# Reading a Binder Interface on an Hsp90-Activator-Like Domain

The surface the binder covers is mixed: the edge of a sheet, exposed aromatic rings, a glycine-rich turn, and scattered charges and amides. It belongs to an activator of Hsp90 ATPase homologue 1/2-like C-terminal domain-containing protein from Bacillales. The structures and the binding outcomes below are all computed; nothing here was tested in a laboratory.

Target sequence: MNNLTKMKIAKPAYEVFEAFVDPEKIGNFWFTSSSERWEQGKTVTLRYEEYNAQGDIKIIEIEENKKIVFEWGANGEGNLVTITLNEAGQSNTIVEVQEEGFRENDDNLILQLVDNKEGWVFMLTCLKGYLEFDVSTLRGGLVKE

The binder is a 91-residue minibinder.

Starting binder sequence: EEIKFDLKKIKEGIIESTLPGSSLVSLEVKKETIDNKEVIAIRLIGLLGGYVNDYFIDENGILYEYDLIDKKWKKVENISFLKRLKRILER

Structure prediction before any mutation:
Amino acid sequence: MNNLTKMKIAKPAYEVFEAFVDPEKIGNFWFTSSSERWEQGKTVTLRYEEYNAQGDIKIIEIEENKKIVFEWGANGEGNLVTITLNEAGQSNTIVEVQEEGFRENDDNLILQLVDNKEGWVFMLTCLKGYLEFDVSTLRGGLVKE
Amino acid sequence: EEIKFDLKKIKEGIIESTLPGSSLVSLEVKKETIDNKEVIAIRLIGLLGGYVNDYFIDENGILYEYDLIDKKWKKVENISFLKRLKRILER
């Protein structure tokens, strides 16, 4: 079961790509801290201080400026995330985030899918705010109870 | 505001609940004795299987988290998280 979220960002793909993989940039719209640059085969430790969250991701595949594939966690049991960057004209990128691994027989499936889509839309909105408007204060604003 | 946990209200066992940033987690709660003082050990397991976070509540009711980046125990200061966790644990 897959969840697909898309956002148009008015920046070239290389800027969008670097915003994710660079530890000095990602904290402007998503995780507060990334232990190192995202590179294929690496396990990266992330923190999101506003939500007191932390965890590892395993970077499965990097196609520079085009695609990032990672798993939540480093043990092979987490959902797989594919971030694809499709340039649409000279200075626009369609960012596609696909998360897969949701189990169809889980009693909480609908809540998981809704919560997941909410999180991806929020993150991509913060990314748009950062890259297009230089606003870095949005990423702690989603209230989840 | 300083949030302190009441160790007498916390029971051992496995608790499924929600926390910010996750839809559902499993909390494994154990009571331990260290230097003749009762403390609480907590292991949070994400339902996606993707991450494990360890917490420790000391004899004074202060919550610590093992920081995976700095690789050391740190006092948890996030008030919203502390209030949520207190509500979950003190049942």

On the target, strand residues Thr45 to Arg47 and Asn52 to Gly55 lie near the binder's strand 5 and the loop after it. The target's turn from Gly73 to Asn79 faces the binder's strand 4 and the loop before it. At the start, binder Glu65 and Asp67 both form salt bridges with the target's Arg47, binder Ser23 hydrogen-bonds to the target's Asp115, and binder Asn78 hydrogen-bonds to the backbone of the target's Glu49 and Glu50. Each design below changes the incumbent, meaning the best design so far.

## The loop after strand 5

Does I69F confer improved recognition of the target?

Result: Yes, predicted recognition improves, and I69F joins the incumbent. Binder residue 69 sits in the loop after strand 5. As isoleucine it packs against the target's Thr45 and Arg47; as phenylalanine it reaches Ser33, Ser34, Ser35, Thr45, Leu46 and Arg47. The likely reason is size, since the larger ring covers more of the target. A backbone hydrogen bond between binder Gly50 and target Gly73 is lost along the way.

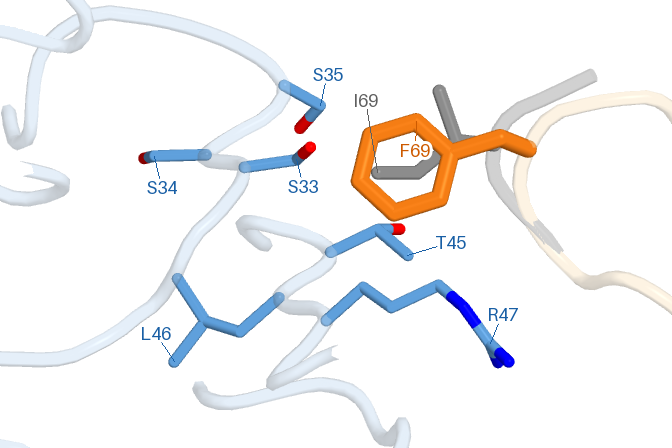
Close-up of I69F with target residues Ser33, Ser34, Ser35, Thr45, Leu46 and Arg47; the old side chain is gray, the new one orange and the target's residues blue. In every panel, a dashed line is a polar contact in that particular model; the description keeps to bonds found in a majority of the models.

## Strand 2, strand 4 and their neighbours

Does S23L/G50H undermine what the incumbent already does well against the target?

Result: Yes, it is predicted to undermine it badly, so the incumbent stands. Ser23, on the binder's strand 2, hydrogen-bonds to the target's Asp115. Gly50, on strand 4, lies lightly against Asn75 and Gly78. The model finds no trustworthy placement for the variant, so there are no new contacts to read. Leucine cannot hydrogen-bond through its side chain, which may be part of the problem, but the two mutations are not separated.

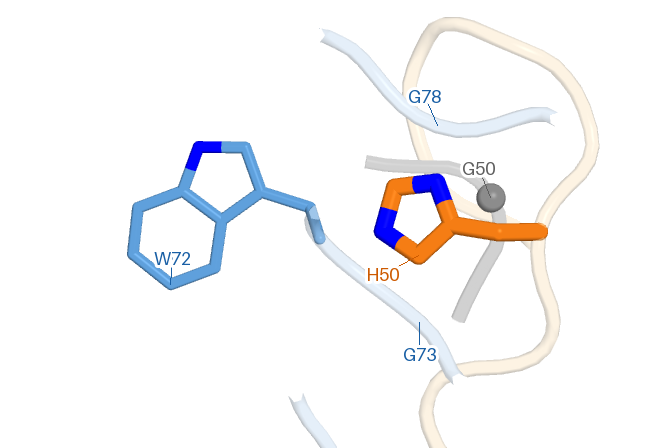
Close-up of G50H with target residues Trp72, Gly73 and Gly78.

Is binding gained or reduced with Y55F?

Result: Reduced, by prediction, and the mutation is dropped. Tyr55 is on the binder's strand 4, where it only grazes the target's Asn52. Phenylalanine differs from it by a single missing hydroxyl, yet the variant has no reliable predicted pose. The hydroxyl may matter, but so slight a contact does not explain why.

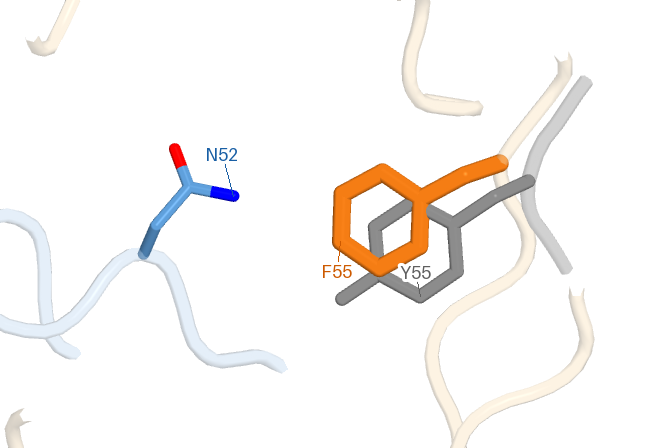
Close-up of Y55F with target residue Asn52.

I only have budget for variants that improve binding. Does P20A/L68F qualify?

Result: It doesn't; predicted binding goes down sharply, and the incumbent is unchanged. Both residues are in binder loops. Pro20 lightly touches the target's Tyr51, while Leu68 packs on Thr45, Gln54 and Gly55 and its backbone hydrogen-bonds to Gln54. The variant's pose is too uncertain to interpret. Phenylalanine is bulkier than leucine and may not fit this spot, though P20A could share the blame.

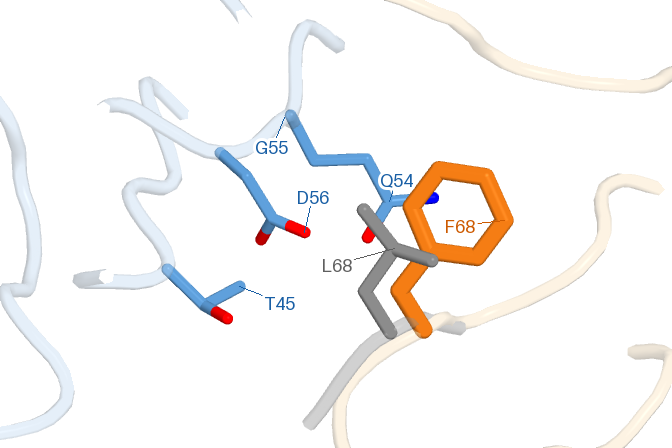
Close-up of L68F with target residues Thr45, Gln54, Gly55 and Asp56.

Assume L24Q/R84N were introduced. Is binding to the target predicted to drop?

Result: Yes, predicted to drop, and by a lot; neither mutation is kept. Leu24, on strand 2, packs on the target's Asn108 and Gln112. Arg84, on the binder's helix, packs on Glu145 and hydrogen-bonds to its backbone. No dependable pose emerges for the pair. R84N removes a positive charge beside an acidic residue, a plausible cost, but the design cannot show which mutation does the harm.

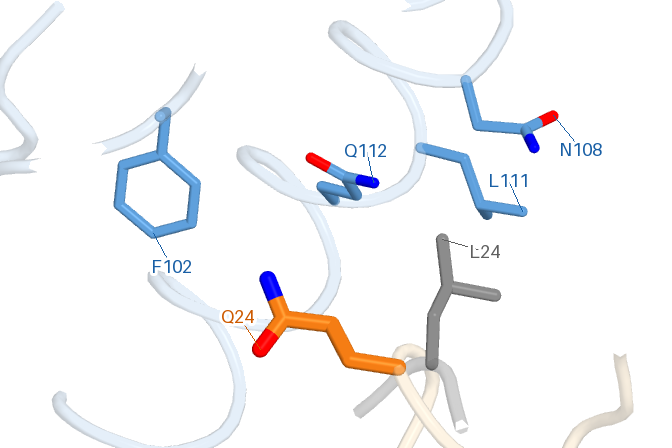
Close-up of L24Q with target residues Phe102, Asn108, Leu111 and Gln112.

## Around the target's Arg47 and Asn52

Does E65Y confer improved recognition of the target?

Result: No, predicted recognition worsens greatly, and Glu65 stays. This strand 5 residue forms a salt bridge with the target's Arg47 and a hydrogen bond to its Asn52. With tyrosine there, the model no longer commits to a binding arrangement. Tyrosine carries no negative charge to pair with arginine, which probably accounts for much of the loss. Here a single mutation is responsible.

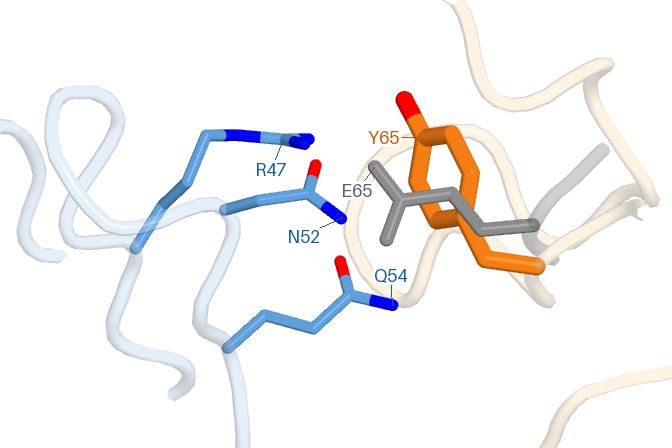
Close-up of E65Y with target residues Arg47, Asn52 and Gln54.

Does Y55H undermine what the incumbent already does well against the target?

Result: Yes, it is predicted to undermine it, and Tyr55 remains. Histidine keeps the same faint touch on the target's Asn52 that tyrosine had. The recorded difference is elsewhere: binder Arg84 no longer packs on the target's Glu145. Like phenylalanine, histidine lacks tyrosine's hydroxyl, but the contacts at this position do not account for the decline.

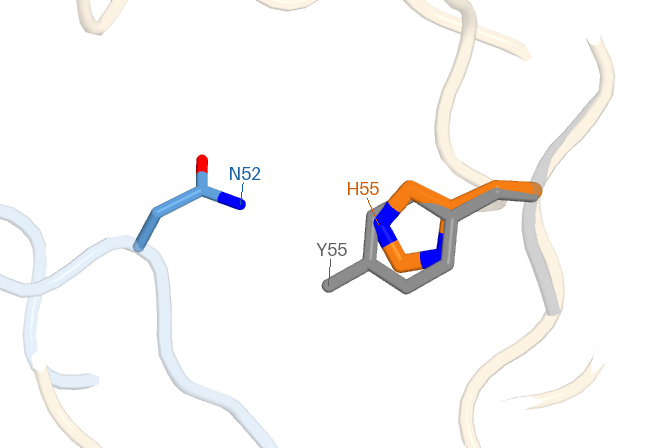
Close-up of Y55H with target residue Asn52.

## Facing the target's Trp72 and Ala53

Is binding gained or reduced with L47R/Y51W?

Result: Gained, by a large predicted margin, and both mutations are carried forward. Leu47, in the loop before strand 4, has no steady partner; Arg47 in its place packs on the target's Trp72. On strand 4, Tyr51 only skims Gln54 and Gly73, whereas Trp51 packs on Gln54, Gly55 and Trp72 and hydrogen-bonds to the backbone of Asp56. A large aromatic side chain plausibly suits a surface that includes Trp72. Binder Pro20 also gains packing on Lys144, while Asn53 loses its packing on Gln54 and Leu68 its packing on Thr45. The two mutations arrive together, so the credit is shared.

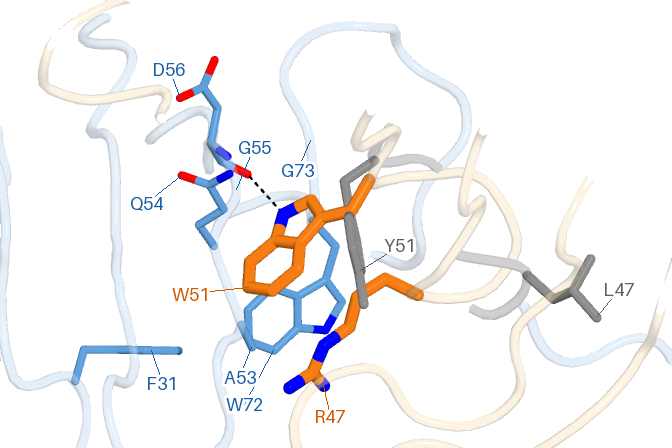
Close-up of Y51W and L47R with target residues Phe31, Ala53, Gln54, Gly55, Asp56, Trp72 and Gly73.

I only have budget for variants that improve binding. Does G21I/S22F qualify?

Result: It qualifies; predicted binding goes up, and the pair enters the incumbent. Gly21 sits in a loop at the edge of strand 2 and Ser22 on the strand itself, and both merely brush the target. Ile21 packs on Tyr48, Tyr51 and Ala53, and Phe22 packs on Ala53. Added nonpolar surface against these residues is a reasonable explanation. Binder Asn53 also gains a hydrogen bond to Gln54. The individual contributions are not resolved.

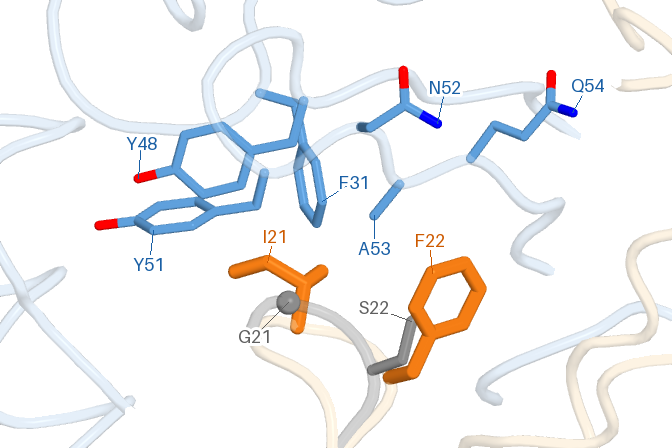
Close-up of G21I and S22F with target residues Phe31, Tyr48, Tyr51, Asn52, Ala53 and Gln54.

Assume I21E/W51F were introduced. Is binding to the target predicted to drop?

Result: Yes, predicted to drop steeply, so Ile21 and Trp51 stay. Glu21 still packs on the target's Tyr51 and Ala53 but loses Tyr48. Phe51 keeps Gln54, Gly55 and Trp72 but loses Phe31 and the hydrogen bond to Asp56's backbone. Phenylalanine's side chain cannot form that bond, a likely part of the cost. A backbone hydrogen bond from binder Gly49 to Asn75 goes too, and the two mutations remain entangled.

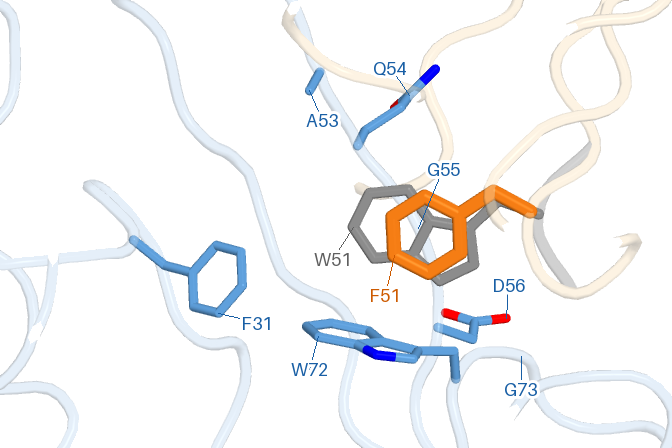
Close-up of W51F with target residues Phe31, Ala53, Gln54, Gly55, Asp56, Trp72 and Gly73.

## The helix and the end of strand 5

Does F81Y confer improved recognition of the target?

Result: No; predicted recognition is essentially unaffected, and the incumbent keeps Phe81. This residue is on the binder's helix and packs on the target's Asn52. Tyrosine packs there as well. Both side chains are aromatic rings of similar size, which fits the flat outcome, and the added hydroxyl forms no recorded new contact.

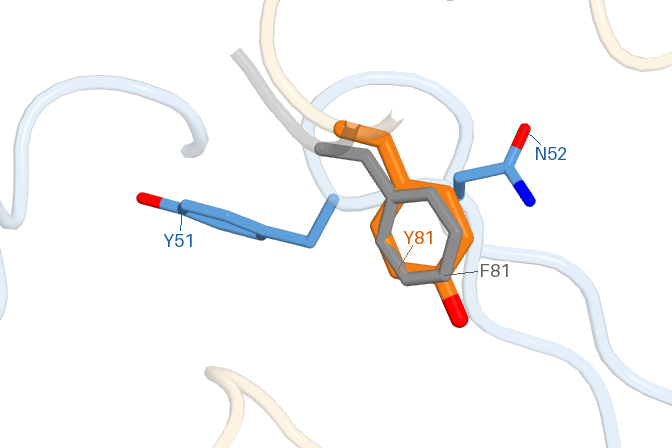
Close-up of F81Y with target residues Tyr51 and Asn52.

Does D67T/F81Q undermine what the incumbent already does well against the target?

Result: Yes, severely, by prediction, and both changes are discarded. Asp67, on strand 5, now lies only lightly against the target's Arg47 and Gln54, while Phe81 packs on Asn52. The variant yields no pose worth reading in detail. Glutamine gives up the aromatic ring that both Phe81 and Tyr81 provide, and that may hurt; D67T also removes a negative charge near Arg47, so the cause stays open.

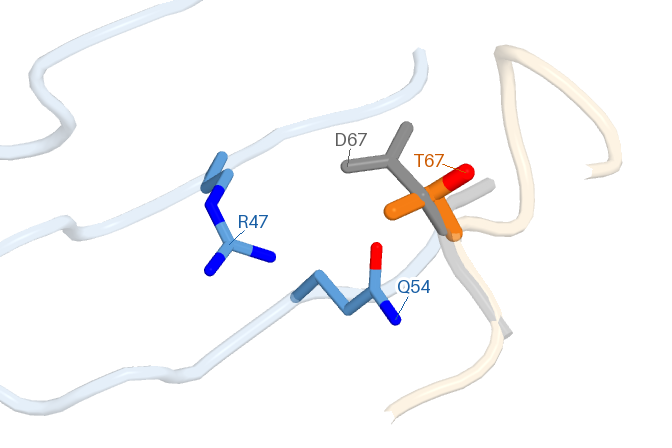
Close-up of D67T, with the variant laid onto the earlier design's pose, and target residues Arg47 and Gln54.

Is binding gained or reduced with L24F/F69E?

Result: Reduced, and heavily, by prediction; the incumbent holds. Leu24 packs on the target's Asn108 and Gln112, and Phe69 spreads over Ser33, Ser34, Ser35, Thr45, Leu46 and Arg47. The model offers no firm placement for the double mutant. Glutamate loses the broad nonpolar ring at position 69, a probable handicap, although L24F may contribute.

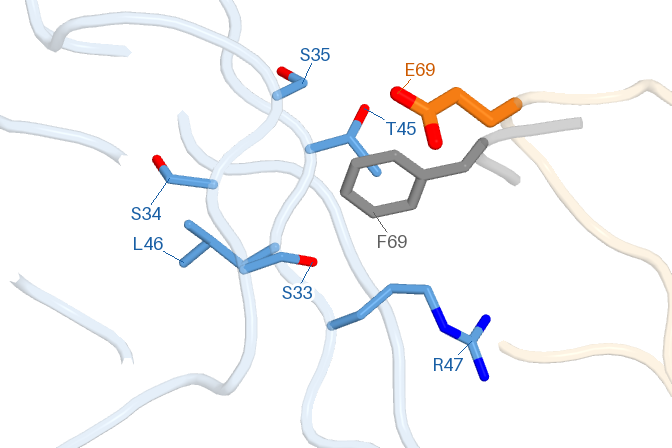
Close-up of F69E with target residues Ser33, Ser34, Ser35, Thr45, Leu46 and Arg47.

## The turn from binder residue 47 to 53

I only have budget for variants that improve binding. Does I21T/G50L qualify?

Result: It doesn't; predicted binding goes down by a wide margin, and neither mutation is adopted. Thr21 only brushes Tyr48, Tyr51 and Ala53, where Ile21 packs firmly. Leu50 packs on Gly78, while Gly50 lies lightly along the target's turn. Elsewhere, binder Leu24 loses Gln112, Leu48 loses Phe102, and Gly49 loses its backbone hydrogen bond to Asn75. Threonine's smaller nonpolar surface may weaken position 21, but Leu50's added bulk could equally be at fault.

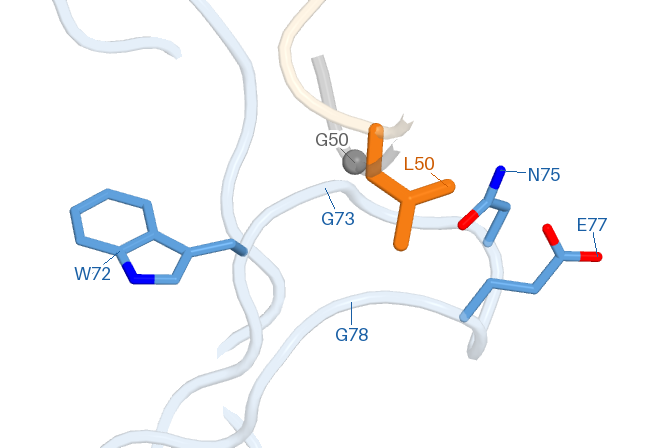
Close-up of G50L with target residues Trp72, Gly73, Asn75, Glu77 and Gly78.

Assume R47Q/E65A were introduced. Is binding to the target predicted to drop?

Result: Yes, predicted to drop far, so binder Arg47 and Glu65 are retained. Gln47 packs on the target's Gln112 instead of Trp72. Ala65 merely touches Asn52, and the salt bridge with the target's Arg47 is gone, as it must be without a charged side chain. Some contacts appear: Asp67 forms a salt bridge with that arginine, Leu48 packs on Trp72, and Tyr55 hydrogen-bonds to Asn52's backbone. Others vanish: Leu48 with Phe102, Gly49 with Asn75, and Asn53's hydrogen bond to Gln54. The gains evidently do not compensate.

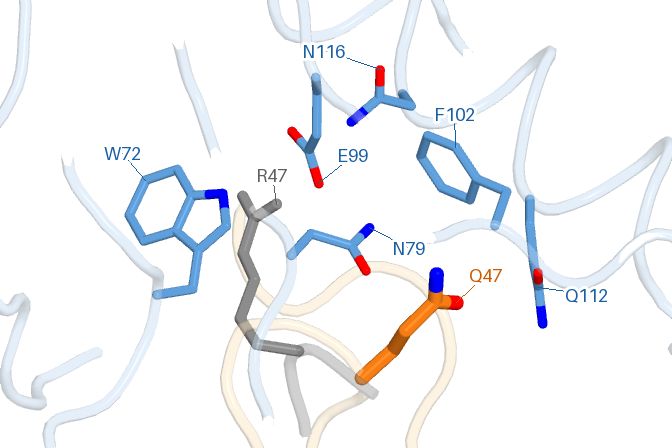
Close-up of R47Q with target residues Trp72, Asn79, Glu99, Phe102, Gln112 and Asn116.

Does W51A/N53R confer improved recognition of the target?

Result: No, predicted recognition worsens dramatically, and the incumbent is left as it was. Ala51 has no steady contact, whereas Trp51 packs on Phe31, Gln54, Gly55 and Trp72 and hydrogen-bonds to Asp56's backbone. Arg53 packs on Gln54 but loses Asn53's hydrogen bonds to it. Binder Arg47 also leaves Trp72, and the salt bridge to the target's Arg47 passes from Glu65 to Asp67. Gly49 and Gly50 form new hydrogen bonds to Gly73 and Asn75, while Gly49's own bond to Asn75 is lost. Losing the large ring is a likely factor, with N53R's share unknown.

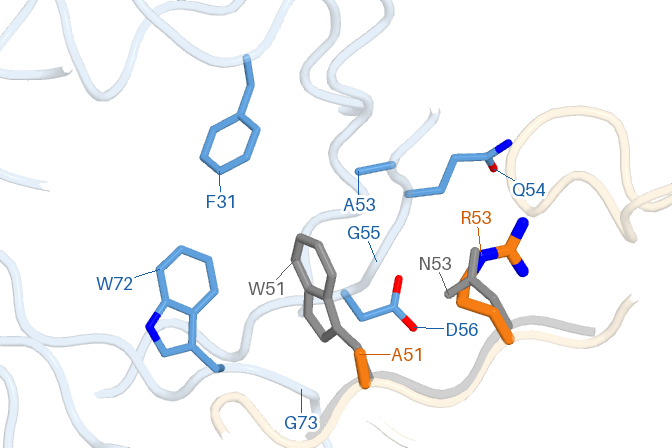
Close-up of W51A and N53R with target residues Phe31, Ala53, Gln54, Gly55, Asp56, Trp72 and Gly73.

## The complete interface

The overall best is the design carrying G21I, S22F, L47R, Y51W and I69F, predicted to bind far better than the starting design.

Final binder sequence: EEIKFDLKKIKEGIIESTLPIFSLVSLEVKKETIDNKEVIAIRLIGRLGGWVNDYFIDENGILYEYDLFDKKWKKVENISFLKRLKRILER

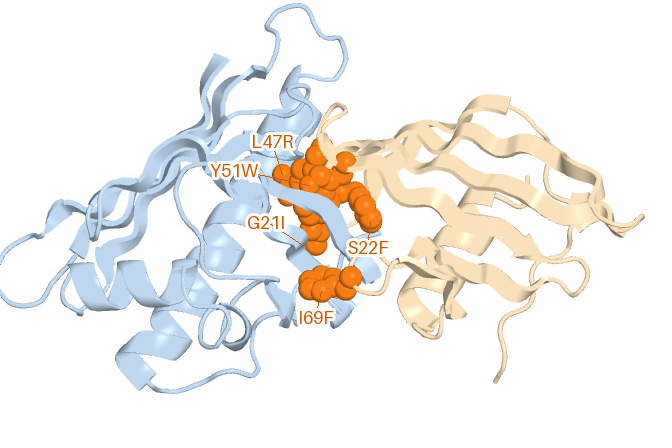
The whole final complex, with the target pale blue, the binder pale orange, and the side chains that differ from the start shown as orange spheres.

## What this target wants from a binder

The predictions favor broad side chains over the target's exposed rings and strands. Position 69 prefers phenylalanine to isoleucine, the clearest lesson of this kind because that mutation was tried alone; glutamate there failed only in company. Position 51 favors tryptophan, which combines packing near Trp72 with a hydrogen bond to Asp56's backbone. Phenylalanine and alanine both fared much worse there, though always with a second mutation. Arginine at 47, isoleucine at 21 and phenylalanine at 22 belong to successful pairs, so their separate worth is uncertain.

Charge matters most clearly at position 65, where glutamate pairs with the target's Arg47. Tyrosine alone is enough to spoil the prediction, and alanine fails within a pair. Tyr55 is also best left alone, since phenylalanine and histidine each lower predicted binding, for reasons the contacts leave unclear. Position 81 accepts either phenylalanine or tyrosine, which suggests that an aromatic ring is what counts.

More tentatively, the predictions favor keeping Ser23 near Asp115, Leu24 against Asn108 and Gln112, Gly50 beside the glycine-rich turn, Asn53 at Gln54, Leu68 at Gln54 and Gly55, and Arg84 near Glu145. Every change at these positions came with another mutation. Asn78, which hydrogen-bonds to the backbone of Glu49 and Glu50, was never varied, so its importance is only suggested by its contacts.

What to avoid follows from this: removing the negative charge at 65, shrinking the ring at 51, and, with less certainty, adding bulk at 50 or putting polar side chains at 21 and 69. A new contact is not enough if it costs an established one.